The target is a bacterial [ribosomal protein bS18]-alanine N-acetyltransferase.

Target sequence: MPTVDFCILPLRKVDLPAVLLVERACYPHPWNAEQFLQELNNPVATVDLLWADGQLAGYICFWLIAGEMQILNVATAPEWRRRGVAGRLLEHAIVRCHAVGLESAWLEVRAGNRAAIFLYHQHGFVADVTRKGYYRDGEDALLMVRRF

Starting minibinder sequence: SVKERMKRLIKEAKKFVRKYREIRRINPSQIEIEDIEKIEELIEEIEKVLKENPDSKNFELIKELKDLKELLIGLRIVLKVMKEGFEERLERQ

Modelled complex:
Amino acid sequence: MPTVDFCILPLRKVDLPAVLLVERACYPHPWNAEQFLQELNNPVATVDLLWADGQLAGYICFWLIAGEMQILNVATAPEWRRRGVAGRLLEHAIVRCHAVGLESAWLEVRAGNRAAIFLYHQHGFVADVTRKGYYRDGEDALLMVRRF
Amino acid sequence: SVKERMKRLIKEAKKFVRKYREIRRINPSQIEIEDIEKIEELIEEIEKVLKENPDSKNFELIKELKDLKELLIGLRIVLKVMKEGFEERLERQ
């Protein structure tokens, strides 16, 4: 297969238009520019972008507090799905957090999102708690944790 | 003494960090608004002791206070978000 050149870089203000396009393609209730700017100004937050052949393929938004990583979202542009984008972003974020002391990583995921749950299992996350009726449409959330 | 004041602030900061470990498991109703206010006051007190003692030879305590201050700033942000509207930020997953 042809090699795609992946590059992971932190979010800059100039990247917001590309991020918003991916965000709107991924979520029924997308963040707006202001919400991403709040994360840029948040000292515990990181937003990392994966660029593939000059296109924004995905991004991850997370917090790190007292060795506890809180993954807020992992988004993959529709045209880049099932090409390892989410996994690369996730592992890059974990390696980055290890450099400054990582004890655990936490996320919620829709209980019916089997692809995401499988991905998180492959990356060492295990189910912890089910949050009944967590999402607006009544779907349960699965709380998943990876301990280090 | 300055040393004992630094040790007290470290102890207080660690209390909050321990109380709110594994914060994703904590129900927002369990987050005490008084703790957010106390954390803000503690951040200010740490900043004051560091500013007032720039030449202090308590290097290990100073490093620990600086590290804990950053953790407290982050913790305050997360506690406010969880108390005031965490559900909106998590709807995306």

Every structure and every change in binding described here is a computed prediction, not a measurement.

## Trial 1

The starting design is the first template, meaning the best design so far. Its Glu91 hydrogen-bonds to the backbone of target Arg136, while its Arg92 forms a salt bridge with target Glu23 and lies against Tyr27, Trp31 and Asn73. What does Glu91Thr + Arg92Leu do?

Predicted binding is about the same, so the template stays. Thr91 touches target Tyr135, and Leu92 meets target Asn73, Leu107 and Glu108 while its backbone bonds to Tyr135. The new contacts may offset the lost ones.

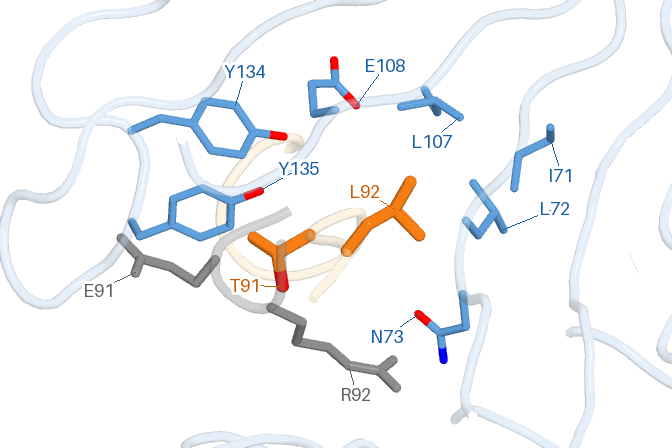
Glu91Thr + Arg92Leu near target Asn73, Glu108 and Tyr135, with old side chains in gray overlaid on the new pose, new ones in orange and target residues in blue. Each close-up shows one of several predicted models, with close polar atoms joined by dashes; the text goes by what most predictions agree on, which may be fewer bonds.

## Trial 2

Binder Ile77 rests on target Asn42, and binder Glu91 bonds to the backbone of target Arg136. How does Ile77Leu + Glu91Gln compare with the template?

The two are about level by the score, and the template is kept. Leu77 still touches Asn42, while Gln91 bonds to the backbone of target Tyr134 and lies against Tyr134 and Tyr135. A negative charge at position 91 appears dispensable.

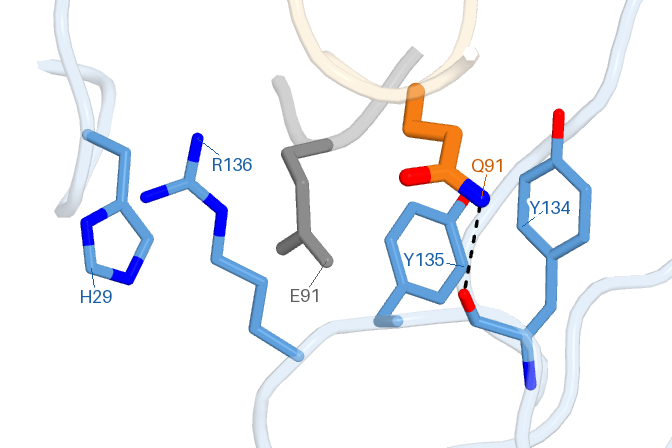
Glu91Gln beside target Tyr134, Tyr135 and Arg136.

## Trial 3

Binder Ile23, in a loop, only grazes target Glu68 and Gln70, and binder Leu75, in helix 3, grazes target Ile65. What follows from Ile23Ala + Leu75Val?

The variant is predicted to bind far worse and cannot be placed reliably on the target. Such light contacts do not explain the loss. The larger side chains may support the binder's own shape.

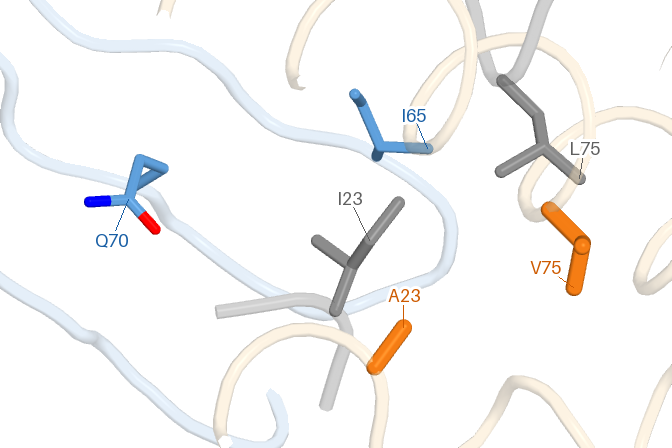
Ile23Ala + Leu75Val with target Ile65 and Gln70.

## Trial 4

Binder Arg24 forms a salt bridge with target Glu108, hydrogen-bonds with Gln70, Ile71 and Arg131, and lies against Trp106 and Leu143. Binder Gly74 brushes target Val44 and Ile65. How does Arg24Ala + Gly74Val fare?

The calculation disfavors it and yields no dependable pose. Alanine cannot reproduce the arginine's side-chain network, and valine may crowd the space beside helix 3. Either could be responsible.

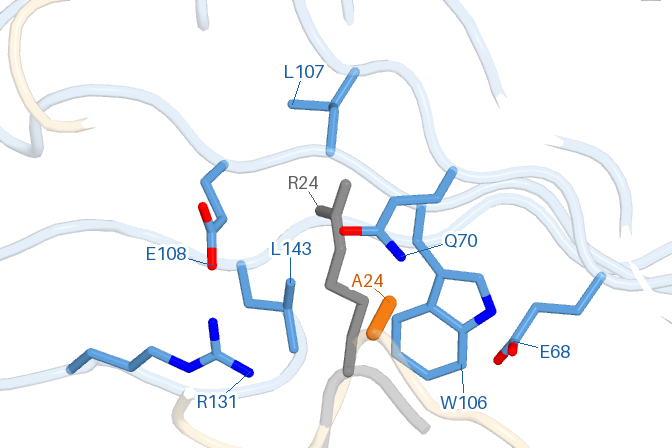
Arg24Ala among target Gln70, Trp106, Glu108 and Leu143.

## Trial 5

What happens with Ile23Ser alone, at a binder position that makes only marginal contact with target Glu68 and Gln70?

Binding is predicted to be far weaker, and the pose is uncertain. This single substitution shows that position 23 matters despite its sparse contacts. A bulky, nonpolar side chain may hold the loop so that its charged neighbors can reach the target.

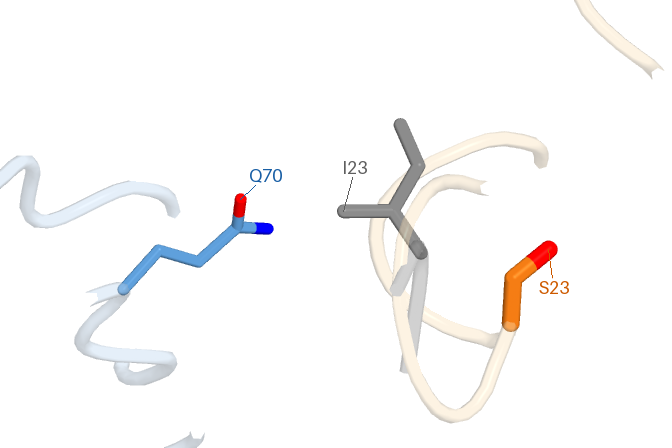
Ile23Ser next to target Gln70.

## Trial 6

Binder Arg21 makes salt bridges with target Glu68 and Glu103. Binder Gln93 touches target Asn73 and bonds to the backbones of Leu72 and Arg110. What is the effect of Arg21Glu + Gln93Glu?

The pair is inferior by the score, with no trustworthy placement. Glu21 would face acidic target residues, so repulsion is a plausible cause, though the added charge at position 93 may contribute.

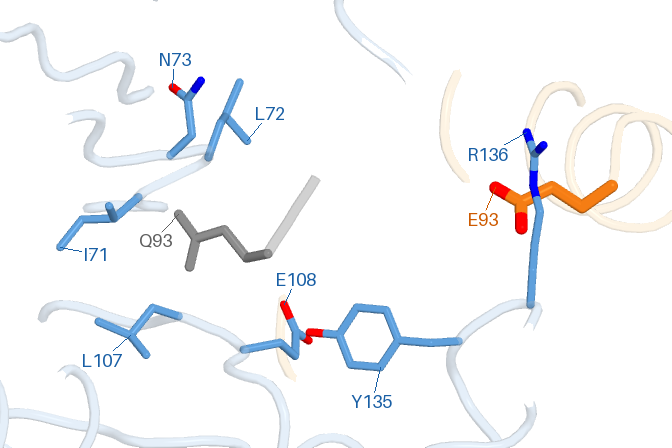
Gln93Glu overlaid on the template's pose, near target Leu72, Asn73 and Glu108.

## Trial 7

Binder Glu22 pairs with target Arg147, rests on Trp106 and bonds through its backbone to Glu68. Binder Arg92 pairs with target Glu23. Where does Glu22Trp + Arg92Asn leave the design?

It is predicted to bind worse, and its position on the target is unresolved. Each substitution removes a charge used in a salt bridge. Since Arg92 was replaced without net cost in trial 1, suspicion leans toward the bulky Trp22, but this is unproven.

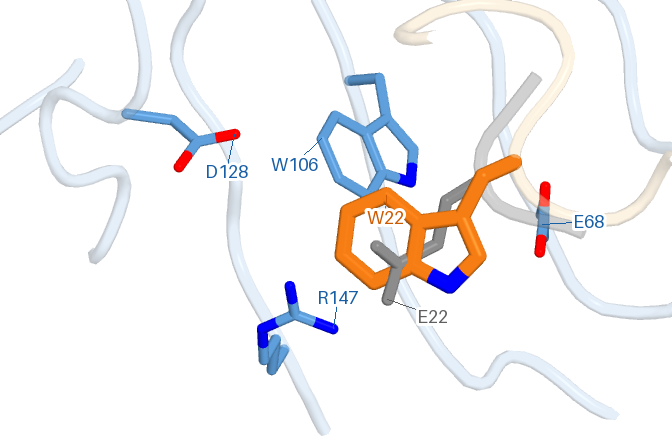
Glu22Trp overlaid on the template's pose, near target Trp106 and Arg147.

## Trial 8

Binder Ile23 skims target Glu68 and Gln70, while binder Gln93 bonds to the target backbone at Leu72 and Arg110. What comes of Ile23Val + Gln93Lys?

This variant is disfavored by the calculation, and no reliable contacts can be read from it. Even a slightly smaller residue at position 23 may loosen the loop, or lysine may fit poorly where glutamine bonded.

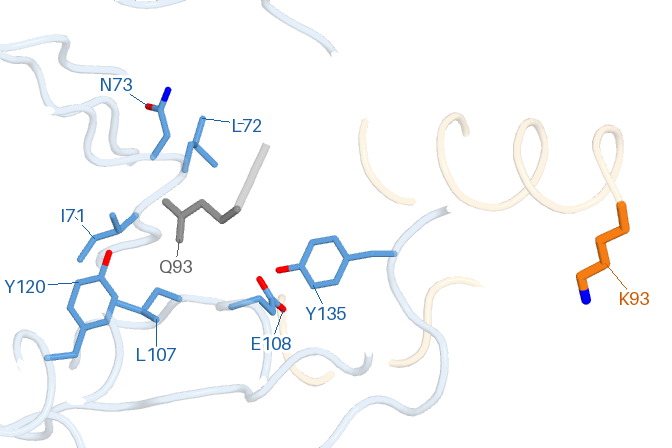
Gln93Lys overlaid on the template's pose, near target Leu72, Asn73 and Tyr120.

## Trial 9

Binder Val78 sits against target Trp63 and Ile65, and binder Leu90 against target Tyr134. How does Val78Ile + Leu90Thr change the prediction?

The design is predicted to bind more weakly, without a settled pose. Threonine offers less nonpolar surface than leucine, and isoleucine needs more room than valine. This trial alone cannot tell which matters.

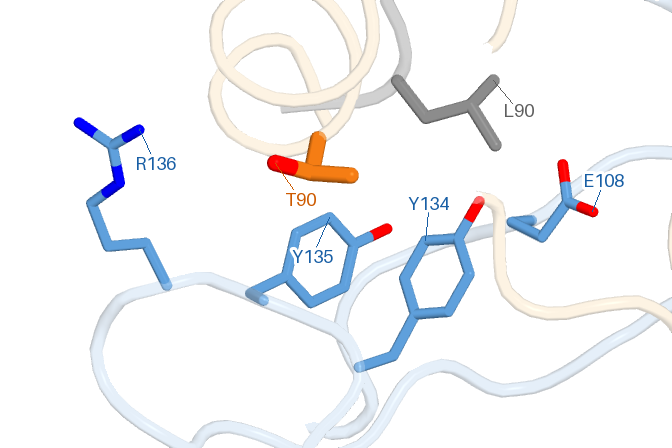
Leu90Thr beside target Tyr134, Tyr135 and Arg136.

## Trial 10

In the binder's helix 3, Leu71 contacts target Ile65 and Ala66, and Val78 contacts target Trp63 and Ile65. What does Leu71Ile + Val78Ile bring?

It is predicted to bind far more tightly and becomes the template. Ile71 keeps only Ala66, while Ile78 keeps Trp63 and Ile65 and also reaches target Gln70. Binder Leu75 settles against Ile65, and binder Ile77 moves from target Asn42 to Trp63.

The helix seems to fit this nonpolar strand surface more closely. Neither substitution can take sole credit, although the result suggests that Ile78 was not the main problem in trial 9.

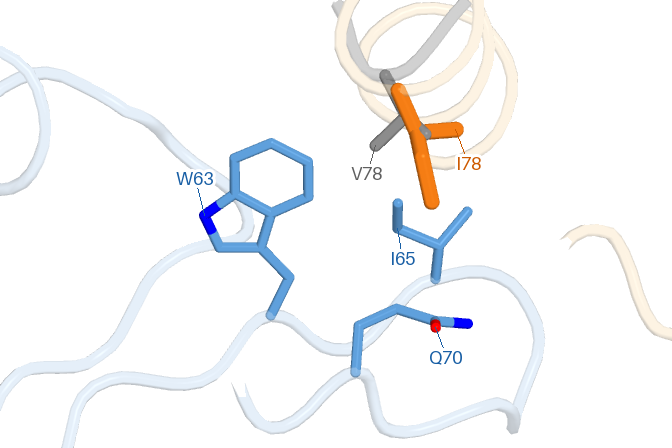
Val78Ile with target Trp63, Ile65 and Gln70.

## Trial 11

Binder Tyr20 lightly contacts target Glu68, and binder Arg21 lies by target Glu68 and Glu103. What is the result of Tyr20Asp + Arg21Lys?

By the score it is far inferior, and the modelled complex is unreliable. Lysine preserves the positive charge but not arginine's hydrogen-bonding geometry. Aspartate removes an aromatic ring from helix 1 and puts an acid near Glu68. Either change might disturb this region.

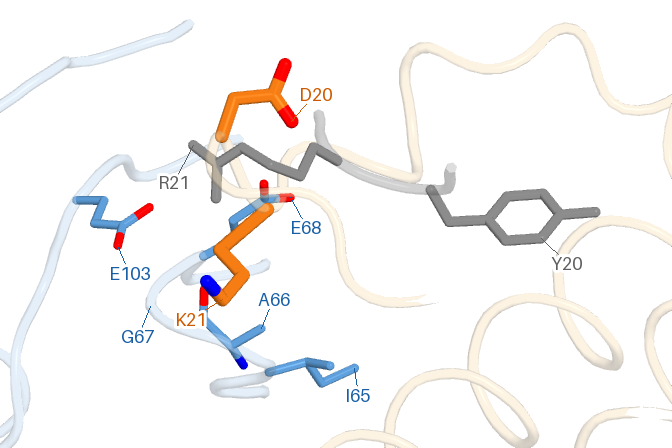
Tyr20Asp + Arg21Lys overlaid on the template's pose, near target Glu68 and Glu103.

## Trial 12

Binder Val81 leans on target Trp63. What does Val81Thr, which exchanges a methyl group for a hydroxyl, do?

The calculation favors it, and Thr81 joins the template. It still touches Trp63, and the contact changes lie farther along the binder. Glu87 gains a hydrogen bond to target Trp31, Glu88 meets target Arg110, and the backbone of Arg89 bonds to target Tyr27, while Glu91 loses a salt bridge with Arg110. The local contact does not explain the gain, which may come from repositioning helix 4 and the tail.

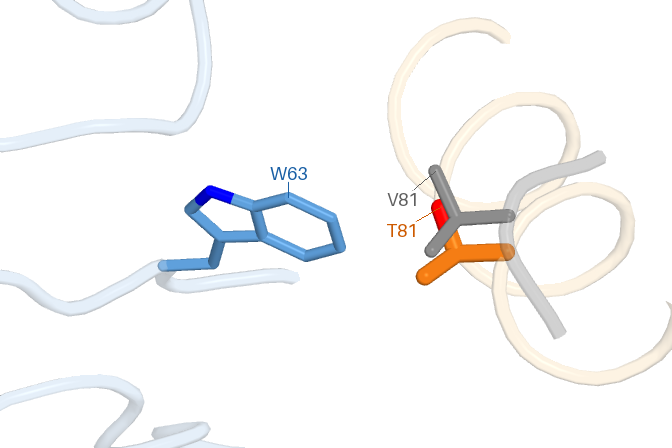
Val81Thr beside target Trp63.

## Trial 13

In the current template, binder Glu91 touches target Cys26 and Tyr27 and shares a backbone hydrogen bond with Val74. Binder Gln93 just reaches target Arg81 and Arg82. How does Glu91Asp + Gln93Asn perform?

Predicted binding is essentially unchanged, and the pair is not adopted. Both new residues make only faint contacts, and binder Glu88, Arg89 and Leu90 lose contacts with target Arg110, Tyr27 and Asn73, respectively. These particular interactions appear to count for little.

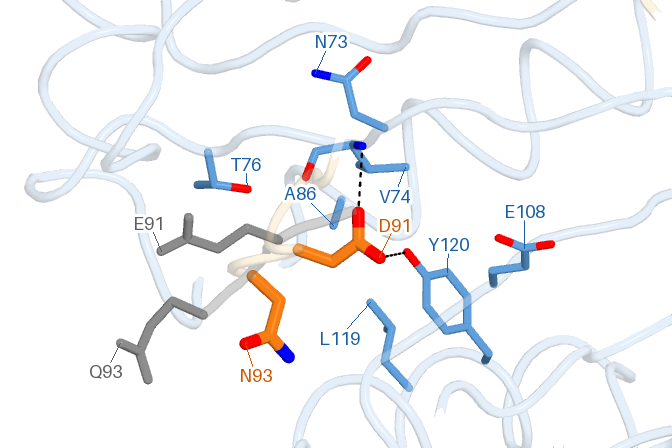
Glu91Asp + Gln93Asn near target Asn73, Val74 and Tyr120.

## Trial 14

Binder Glu70 brushes target Pro43 and Val44, and binder Leu75 rests on target Ile65. What happens with Glu70Gln + Leu75Ile?

The variant is predicted to bind far worse. Gln70 remains peripheral, Ile75 nearly loses Ile65, and the binder shifts. Its tail gains contacts, but its Ile23, Arg24 and Arg25 lose interactions with target Glu68, Leu143 and Asp128, respectively. As with valine in trial 3, branching close to the backbone may suit position 75 poorly, though neither trial isolates it.

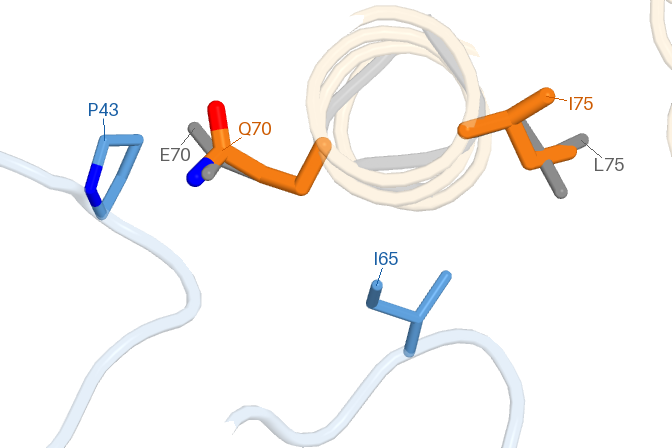
Glu70Gln + Leu75Ile with target Pro43 and Ile65.

## Trial 15

In this template, binder Arg21 only skirts target Glu68 and Glu103, and binder Glu87 hydrogen-bonds to target Trp31. What does the calculation make of Arg21Gln + Glu87Met?

It strongly disfavors the pair and finds no convincing pose. Glutamine gives up a positive charge near an acidic patch, and methionine cannot bond as glutamate does. Both losses could contribute.

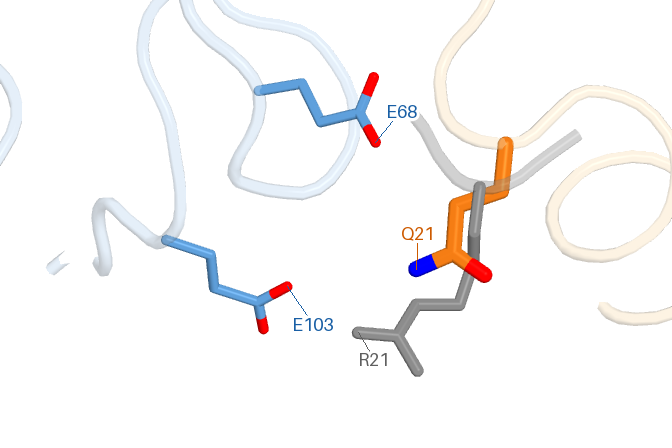
Arg21Gln near target Glu68 and Glu103.

## Trial 16

Binder Leu90 now nestles among target Leu72, Asn73, Val74 and Leu107. What is the effect of Leu90Thr on its own?

The design is predicted to bind far more weakly. Thr90 makes only glancing contacts, and binder Ile23, Glu87 and Glu88 lose interactions with target Glu68, Trp31 and Arg110, respectively. Threonine is probably too short and polar for this largely nonpolar site, which also fits the outcome of trial 9.

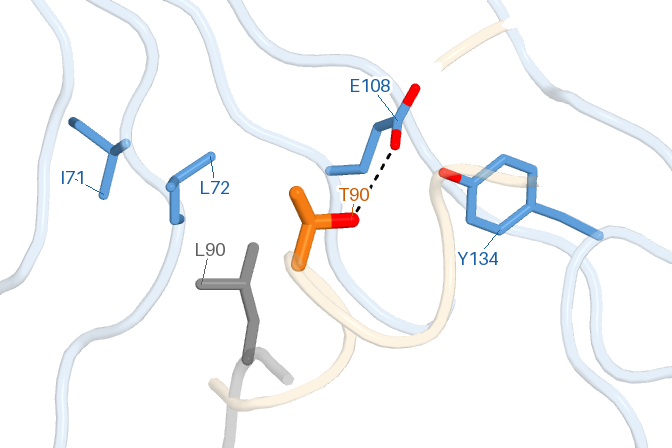
Leu90Thr near target Ile71, Leu72, Glu108 and Tyr134, with the old binder overlaid on the new pose.

## Trial 17

Binder Glu70 makes slight contact with target Pro43 and Val44, as binder Gln93 does with target Arg81 and Arg82. How does Glu70Leu + Gln93Asn compare?

It is superior by the score and becomes the template. Leu70 lies against Pro43 and Val44. Asn93 touches and hydrogen-bonds to target Tyr120, and its backbone bonds to target Asn113. Leucine plausibly suits the nonpolar loop better than glutamate does. Asn93 brought no gain alongside Asp91 in trial 13, but it makes different contacts here, so both substitutions may help.

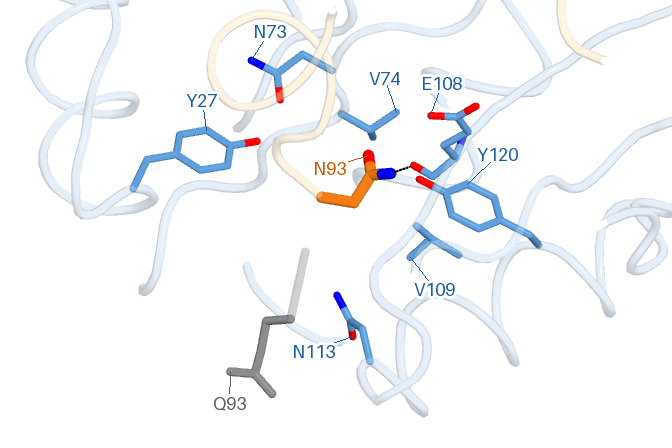
Gln93Asn near target Asn113 and Tyr120, with the old binder overlaid on the new pose.

## The resulting design

The best design carries Glu70Leu + Leu71Ile + Val78Ile + Val81Thr + Gln93Asn and is predicted to bind far better than the starting design, with a confidently modelled interface.

Final sequence: SVKERMKRLIKEAKKFVRKYREIRRINPSQIEIEDIEKIEELIEEIEKVLKENPDSKNFELIKELKDLKLILIGLRIILKTMKEGFEERLERN

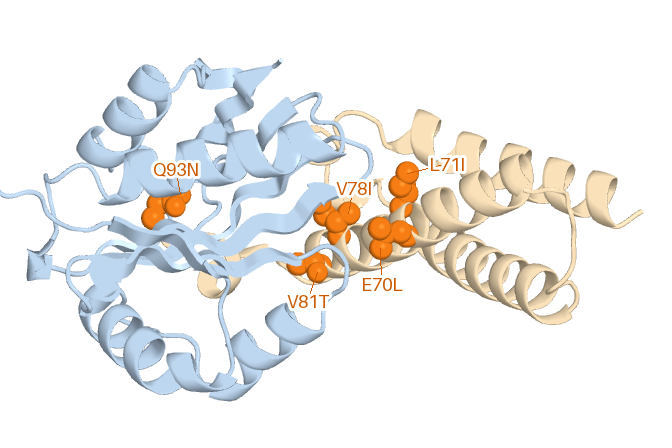
The whole final complex, with the target in pale blue, the binder in pale orange and the side chains that differ from the start as orange spheres.

## What the target wants

The predictions favor a charged binder loop that complements the target's strands. Binder Arg21 pairs with target Glu68 and Glu103, Glu22 with target Arg147, Arg24 with target Glu108, and Arg25 with target Asp128, with much of the loop resting on target Trp106. Binder Ile23 is best kept, since every variant with a smaller residue there is disfavored.

Along the binder's helix 3, they favor a mostly nonpolar face: Leu70 on target Pro43 and Val44, Ile71 on target Ala66, and Leu75, Ile77 and Ile78 across target Trp63 and Ile65. Threonine is preferred to valine at position 81. Beyond that helix, leucine is favored at position 90, whereas positions 91 and 92 accept some neutral replacements and Asn93 supplies hydrogen bonds.

The clearest substitutions to avoid are Ile23Ser and Leu90Thr, each strongly disfavored on its own. With less certainty, because they come from paired substitutions, the predictions also argue against replacing binder Arg21, Glu22 or Arg24, putting valine or isoleucine at position 75, or placing a charged side chain at position 93.